# Nanobody design against acyl carrier protein

Target, acyl carrier protein: MSYVEAIAQVVSERTGYKAEDITADHTFAELGIDSLDTVELMMALEDVLGFEIELDQAVRTVGELDAFLQGMQG

Starting nanobody (numbered sequentially, like the target): EVQLVESGGGLVQPGGSLRLSCAASGYAFSTIAYGWYRQAPGKGREFVAAIDSGGRTKYADSVKGRFTISRDNSKNTVYLQMNSLRAEDTAVYYCAAIVSVDYIIFYWGQGTQVTVSS

Backbone model:
Amino acid sequence: MSYVEAIAQVVSERTGYKAEDITADHTFAELGIDSLDTVELMMALEDVLGFEIELDQAVRTVGELDAFLQGMQG
Amino acid sequence: EVQLVESGGGLVQPGGSLRLSCAASGYAFSTIAYGWYRQAPGKGREFVAAIDSGGRTKYADSVKGRFTISRDNSKNTVYLQMNSLRAEDTAVYYCAAIVSVDYIIFYWGQGTQVTVSS
Repeated sequence: MSYVEAIAQVVSERTGYKAEDITADHTFAELGIDSLDTVELMMALEDVLGFEIELDQAVRTVGELDAFLQGMQG
Repeated sequence: EVQLVESGGGLVQPGGSLRLSCAASGYAFSTIAYGWYRQAPGKGREFVAAIDSGGRTKYADSVKGRFTISRDNSKNTVYLQMNSLRAEDTAVYYCAAIVSVDYIIFYWGQGTQVTVSS
């Protein structure tokens, strides 16, 4: 199950980007996500997805976070 | 690379206070954000508080008004002052370093146990 749309929605709510303009190839740096934004995004994403996220590896792009989340559900 | 060592956990009665410390070692303490997370038995790790390099803070709603995060750059240490403790606060508390430059990565400490029981 892909989480790209959920990630895009959460990012759009915390930045000036529209969800439809966010793709798996976008880096979080390009989207203007700083360290406190990261905390807020992870919390918001947990609420949307209904499970806790324990990110302990490097992710650069929306697609990489999606892949990490898919691995957690496996 | 950042290394984190938590201390200050223990057993405390409801309504009591504890102060957790997280000693950070690594080149970039003053430029990195830090946070506290906790994990209760049978649950996932949840966010508690964070502080960025500029001193901005964020708290989980469940601890707001009771817990205070702070940092002391001269000692390379992050603190969590926990007041008005409740049984629900019982957990292993983890310090985290939050790096988000070209990519997002979290570095985690070993955890310190906080037990709130009568």

All structures and effects on binding described here are computed, and none has been tested by experiment.

## CDR3 at target S35

The first design makes the edit I98Q in CDR3, and predicted affinity decreases. The binder's I98 rests against target S35, whereas with glutamine the model finds no reliable placement for the nanobody. A branched, nonpolar side chain may suit this spot better than a flexible amide that needs hydrogen-bond partners, but there is no dependable structure to confirm this. The starting design remains the current lead.

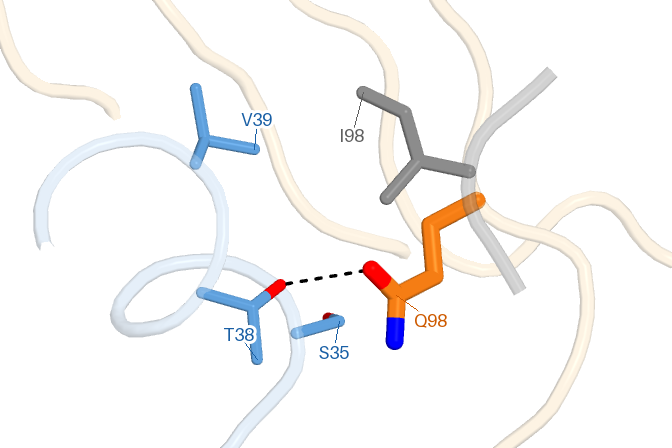
I98Q near target S35, T38 and V39, with the old side chain in gray, the new one in orange and target residues in blue. In every panel, a dashed line is a polar contact in that particular model; the text counts only contacts that most of the models share.

## CDR1 and CDR2

With I32L in CDR1, predicted binding is essentially unchanged. Neither isoleucine nor leucine holds a consistent contact with the target, so rearranging the branches of this side chain probably matters little to the interface. I32 stays.

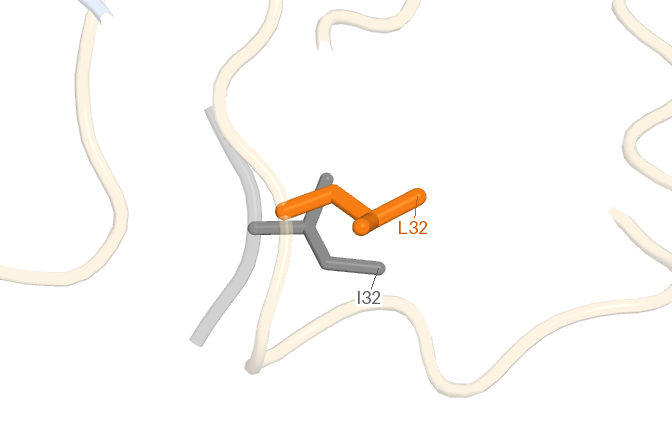
The I32L edit, with no target residue near enough to appear.

T57A in CDR2 has a neutral predicted effect. The binder's threonine only grazes target L36, and alanine makes no lasting contact. Elsewhere, framework R45 gains a backbone hydrogen bond to target E52, without an evident net benefit. The edit is not kept.

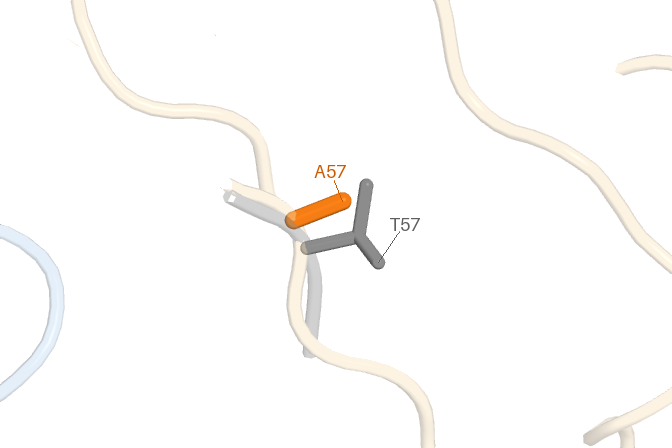
The T57A edit, with no target residue in range.

Next comes K58L, also in CDR2, and predicted affinity increases. The binder's lysine lies against target E40 but forms no salt bridge with it. Leucine keeps that contact and adds one with V39 on the same target helix. The likely explanation is that a compact hydrophobic group makes better use of this surface than a charge without a firm partner. This design becomes the current lead.

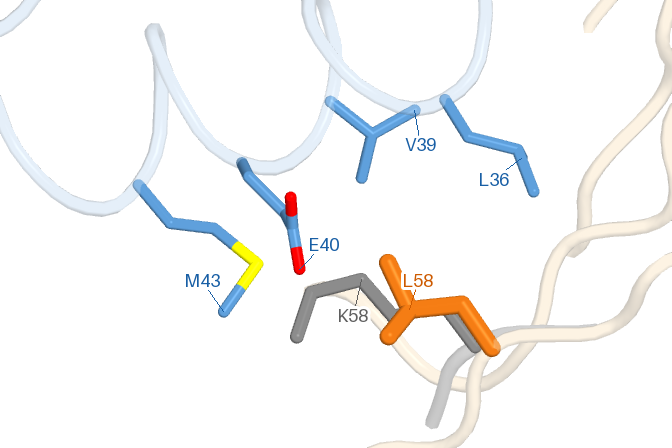
K58L beside target L36, V39, E40 and M43.

When the same position is enlarged by L58W, predicted binding is much weaker. Leucine fits against target V39 and E40, but the tryptophan design yields no trustworthy model of the complex. The rigid indole may be too bulky for the space, which would mean that hydrophobicity alone is not enough here. The current lead retains L58.

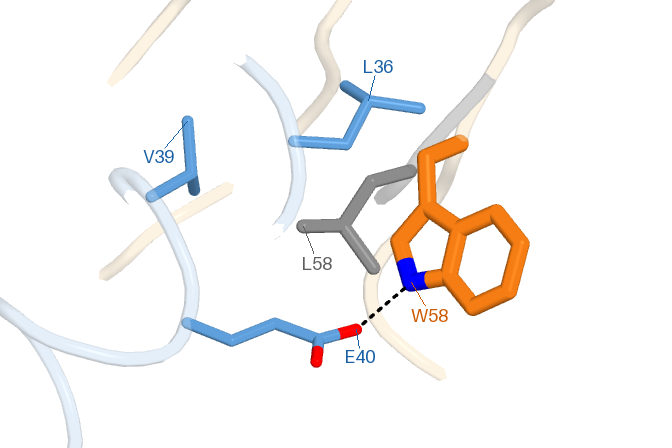
L58W beside target L36, V39 and E40.

## The binder around target residues 28 to 39

The design carrying A33G in CDR1 is predicted to bind more tightly. Alanine and glycine both just brush target S35, so the differences lie elsewhere. The binder's I98 now reaches target V39 and its S100 meets target D34. Against that, binder L58 loses its contact with V39, and binder D52 comes near the like-charged target D34. Removing the methyl group may let CDR3 settle more closely against the helix, outweighing those costs. A33G joins K58L in the current lead.

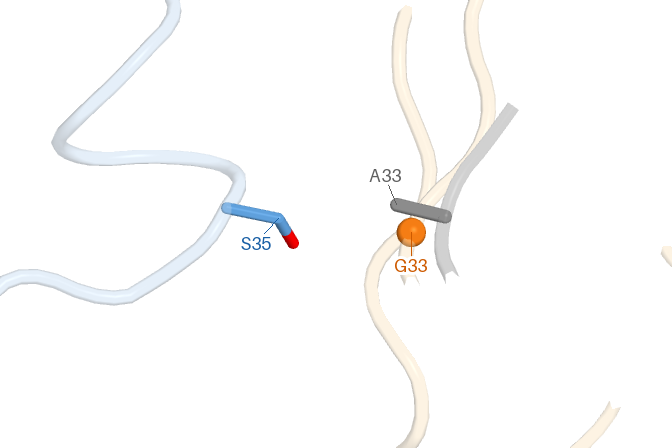
A33G next to target S35.

For V101G in CDR3, the predicted effect is positive. Valine makes only glancing contact with target A29, and glycine lies just as lightly against target F28, A29 and I33. Farther along the loop, binder F106 gains packing against target V39. Since residue 101 itself buries little, the benefit may come from glycine's small size or backbone freedom, which could help the loop fit. The edit is carried forward.

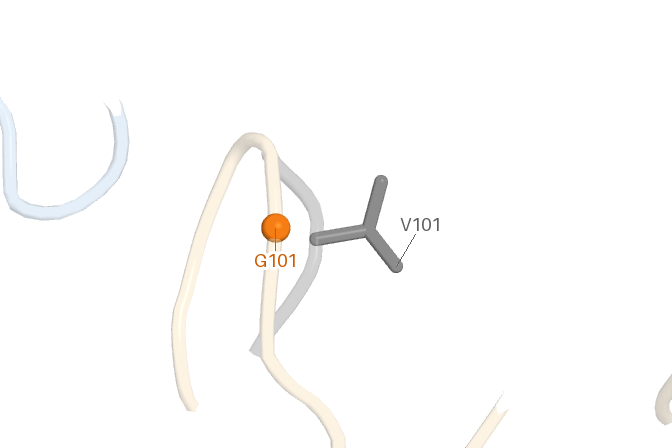
The V101G edit, with no target residue close enough to show.

## CDR3 and the hydrophobic patch around target F28

I104F in CDR3 causes a large decrease in predicted affinity. The binder's isoleucine nestles among target F28, T38, L55 and V59, and forms a backbone-to-backbone hydrogen bond with V59. Phenylalanine preserves all of this and also reaches target L41 and M42. However, the backbone hydrogen bond between binder F106 and target L55 disappears. The larger ring plausibly pushes the neighboring backbone out of position, so touching more residues need not mean a better fit. I104 is retained.

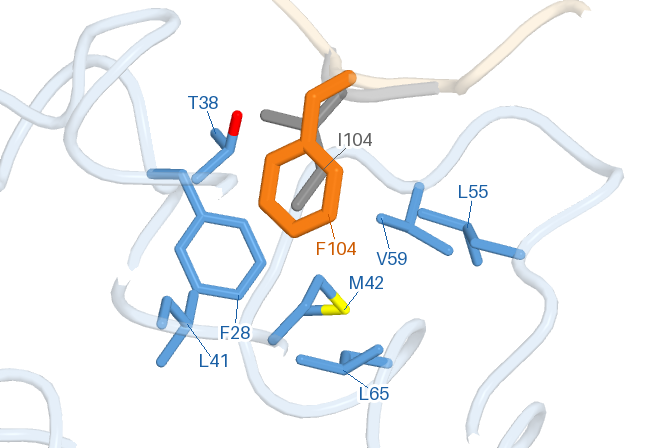
I104F among target F28, T38, L41, M42, L55, V59 and L65.

## CDR1 away from the contact surface

Predicted affinity holds steady with T31S. Neither threonine nor serine engages the target in a sustained way, so the lost methyl group appears to have no role at the interface. The current lead keeps T31.

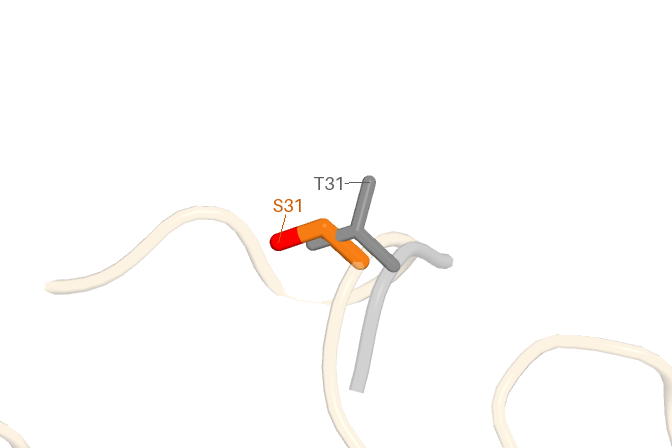
The T31S edit, with no target residue nearby to display.

## CDR3 from position 100 to 104

The G101Y design is predicted to bind more weakly. Glycine skims target F28, A29 and I33, while tyrosine, for all its size, only skims A29. The adjacent binder residue S100 also moves its hydrogen bond from the backbone of target S35 to that of target I33. Both valine and tyrosine fare worse than glycine at 101, suggesting that a side chain here disturbs the loop without adding useful packing. G101 stays.

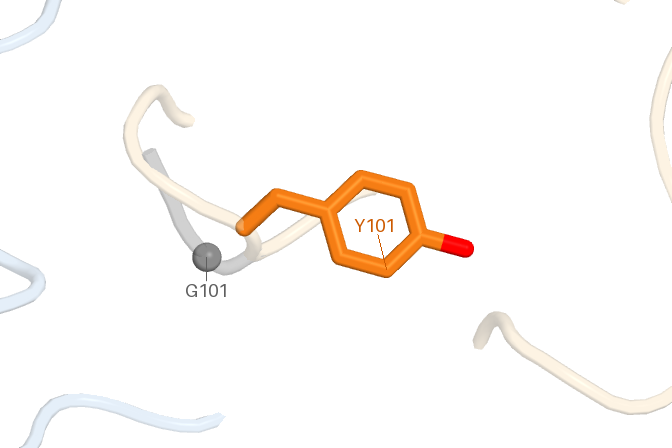
The G101Y edit, with no target residue within the close-up's range.

With S100V, predicted binding is far weaker. The binder's serine sits against target D34 and hydrogen-bonds to the backbone of target S35. Valine touches both residues but has no hydroxyl to make that bond. In addition, binder I98 loses contact with target V39, and binder I104 with target L55 and V59. The serine therefore seems to be an anchor that positions the rest of CDR3, and it is kept.

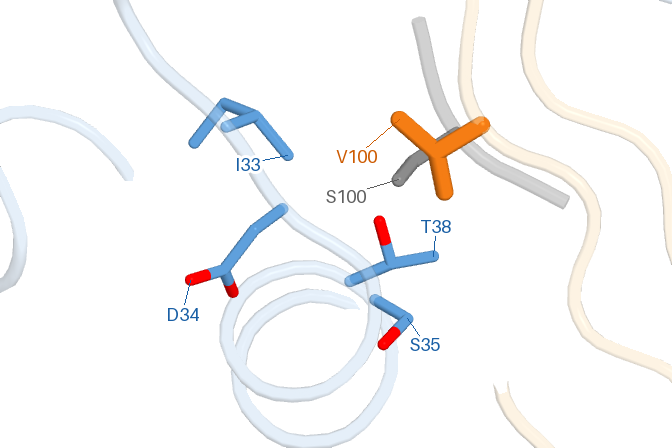
S100V alongside target I33, D34, S35 and T38.

The predicted effect of I104W is strongly negative. Tryptophan keeps the backbone hydrogen bond to target V59 and the contacts with F28 and T38, but exchanges isoleucine's packing on L55 and V59 for I33, L41 and M42. Binder F106 no longer packs against target V39, and the salt bridge from binder R56 to target D34 is lost. Together with the phenylalanine result, this suggests that the patch accommodates an aromatic ring only by distorting the surrounding interface. The current lead is unchanged.

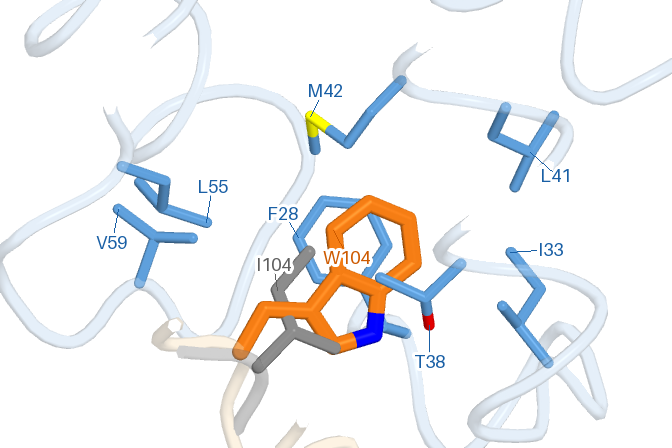
I104W among target F28, I33, T38, L41, M42, L55 and V59.

## CDR1 facing target S35

After G33L, predicted affinity decreases sharply. Where glycine hardly meets target S35, leucine presses against both S35 and L36, and binder L58 also picks up L36. Meanwhile, binder D52 loses its packing on target L36 and binder I98 its packing on target T38. Even the removal of the like-charge approach between binder D52 and target D34 does not compensate. The leucine may act as a wedge between the helix and the binder's other contact residues. It is not adopted.

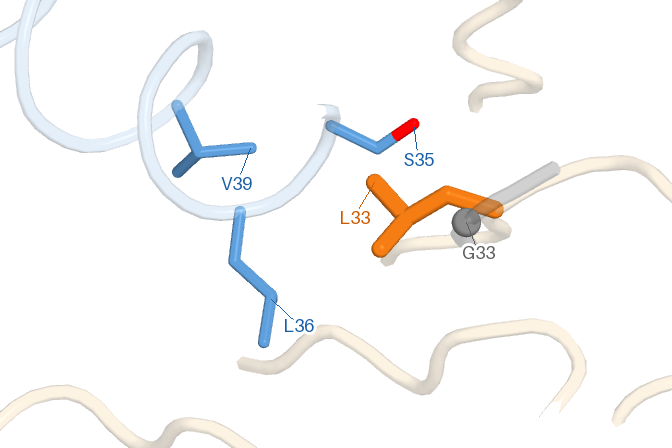
G33L against target S35, L36 and V39.

A polar ring at the same position, G33H, makes predicted binding much weaker. Histidine leans on target S35 more than glycine does, and new hydrogen bonds join binder D52 to target S35 and binder S100 to target T38. The like-charge approach again disappears, but so do the salt bridge from binder R56 to target D34 and the contact of binder I98 with S35. With glycine ahead of alanine, and far ahead of leucine and histidine, size looks more important than polarity here. G33 remains.

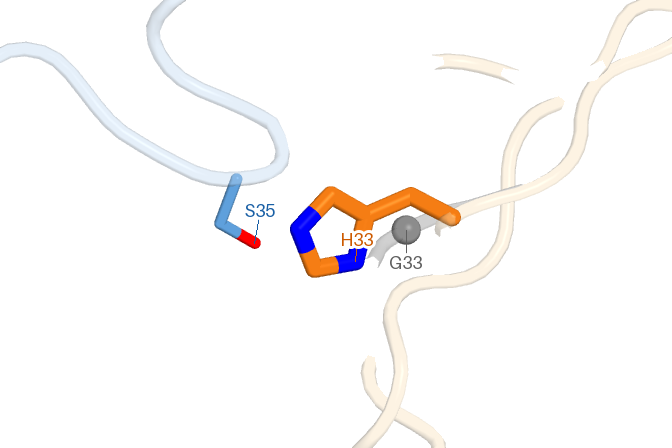
G33H against target S35.

## CDR2 beside target D34 to E40

R56L leaves predicted affinity about where it was. The binder's arginine forms a salt bridge with target D34, whereas leucine gives this up and makes only faint contact with target L36. The contacts do not explain the lack of a penalty, though exposed salt bridges often contribute little because water competes for both charges. This also cautions against blaming the I104W and G33H results on loss of that bridge alone. The current lead keeps R56.

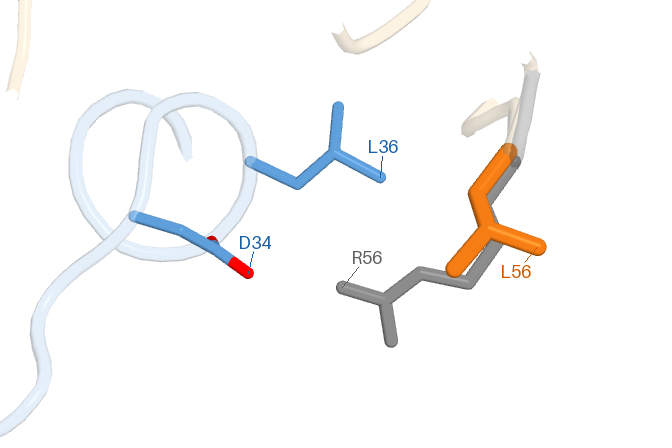
R56L near target D34 and L36.

For L58I, the predicted effect is negligible. Leucine in the current lead contacts target V39 and E40, and isoleucine touches these plus L36. The two isomers seem to serve equally well, consistent with a site that suits a medium aliphatic side chain better than lysine or tryptophan. L58 is retained.

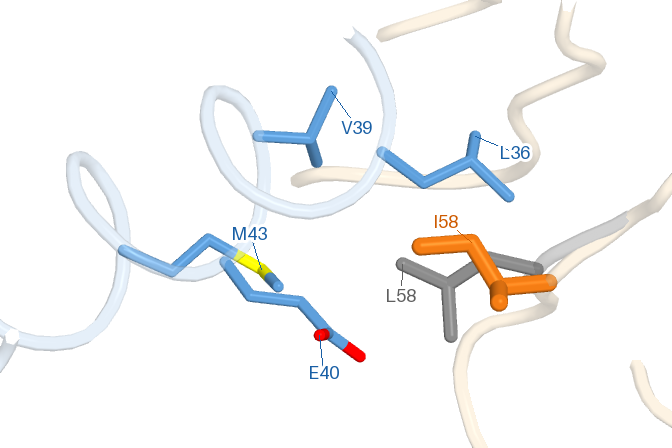
L58I beside target L36, V39, E40 and M43.

## The resulting complex

The best design overall combines A33G, K58L and V101G. It is predicted to bind much more tightly than the starting nanobody, and its modeled interface carries moderate confidence.

Final nanobody: EVQLVESGGGLVQPGGSLRLSCAASGYAFSTIGYGWYRQAPGKGREFVAAIDSGGRTLYADSVKGRFTISRDNSKNTVYLQMNSLRAEDTAVYYCAAIVSGDYIIFYWGQGTQVTVSS

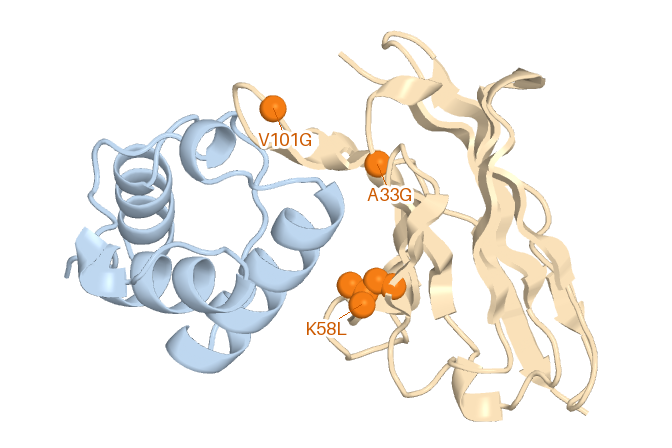
The whole final complex, with the target in pale blue, the binder in pale orange and the side chains that differ from the start as orange spheres.

## What the target wants from a binder

The predictions favor a close-fitting CDR3 that spans the target's S35 to M43 helix and its L55 to R60 loop. Binder position 104 prefers isoleucine to an aromatic ring among target F28, T38, L55 and V59. Position 100 favors serine, with its hydrogen bond to the target S35 backbone, and position 98 favors isoleucine over glutamine. Binder I104 and F106 also pair their backbones with target V59 and L55. F106, Y103, I105 and framework F47 add packing in the model, although no edit probes their individual importance.

Outside CDR3, binder position 58 favors leucine or isoleucine against target V39 and E40. Glycine does best among the residues tried at binder positions 33 and 101, probably because it leaves room for neighboring residues to fit. The edits tried at binder positions 31, 32, 56 and 57 make little predicted difference, even when the salt bridge to target D34 is removed.

The predictions argue against bulk at binder positions 33 and 101, tryptophan at 58, aromatics at 104 and valine in place of S100. Extra contacts at an edited residue tend not to help when they come at the cost of the hydrogen bonds and packing that seat CDR3.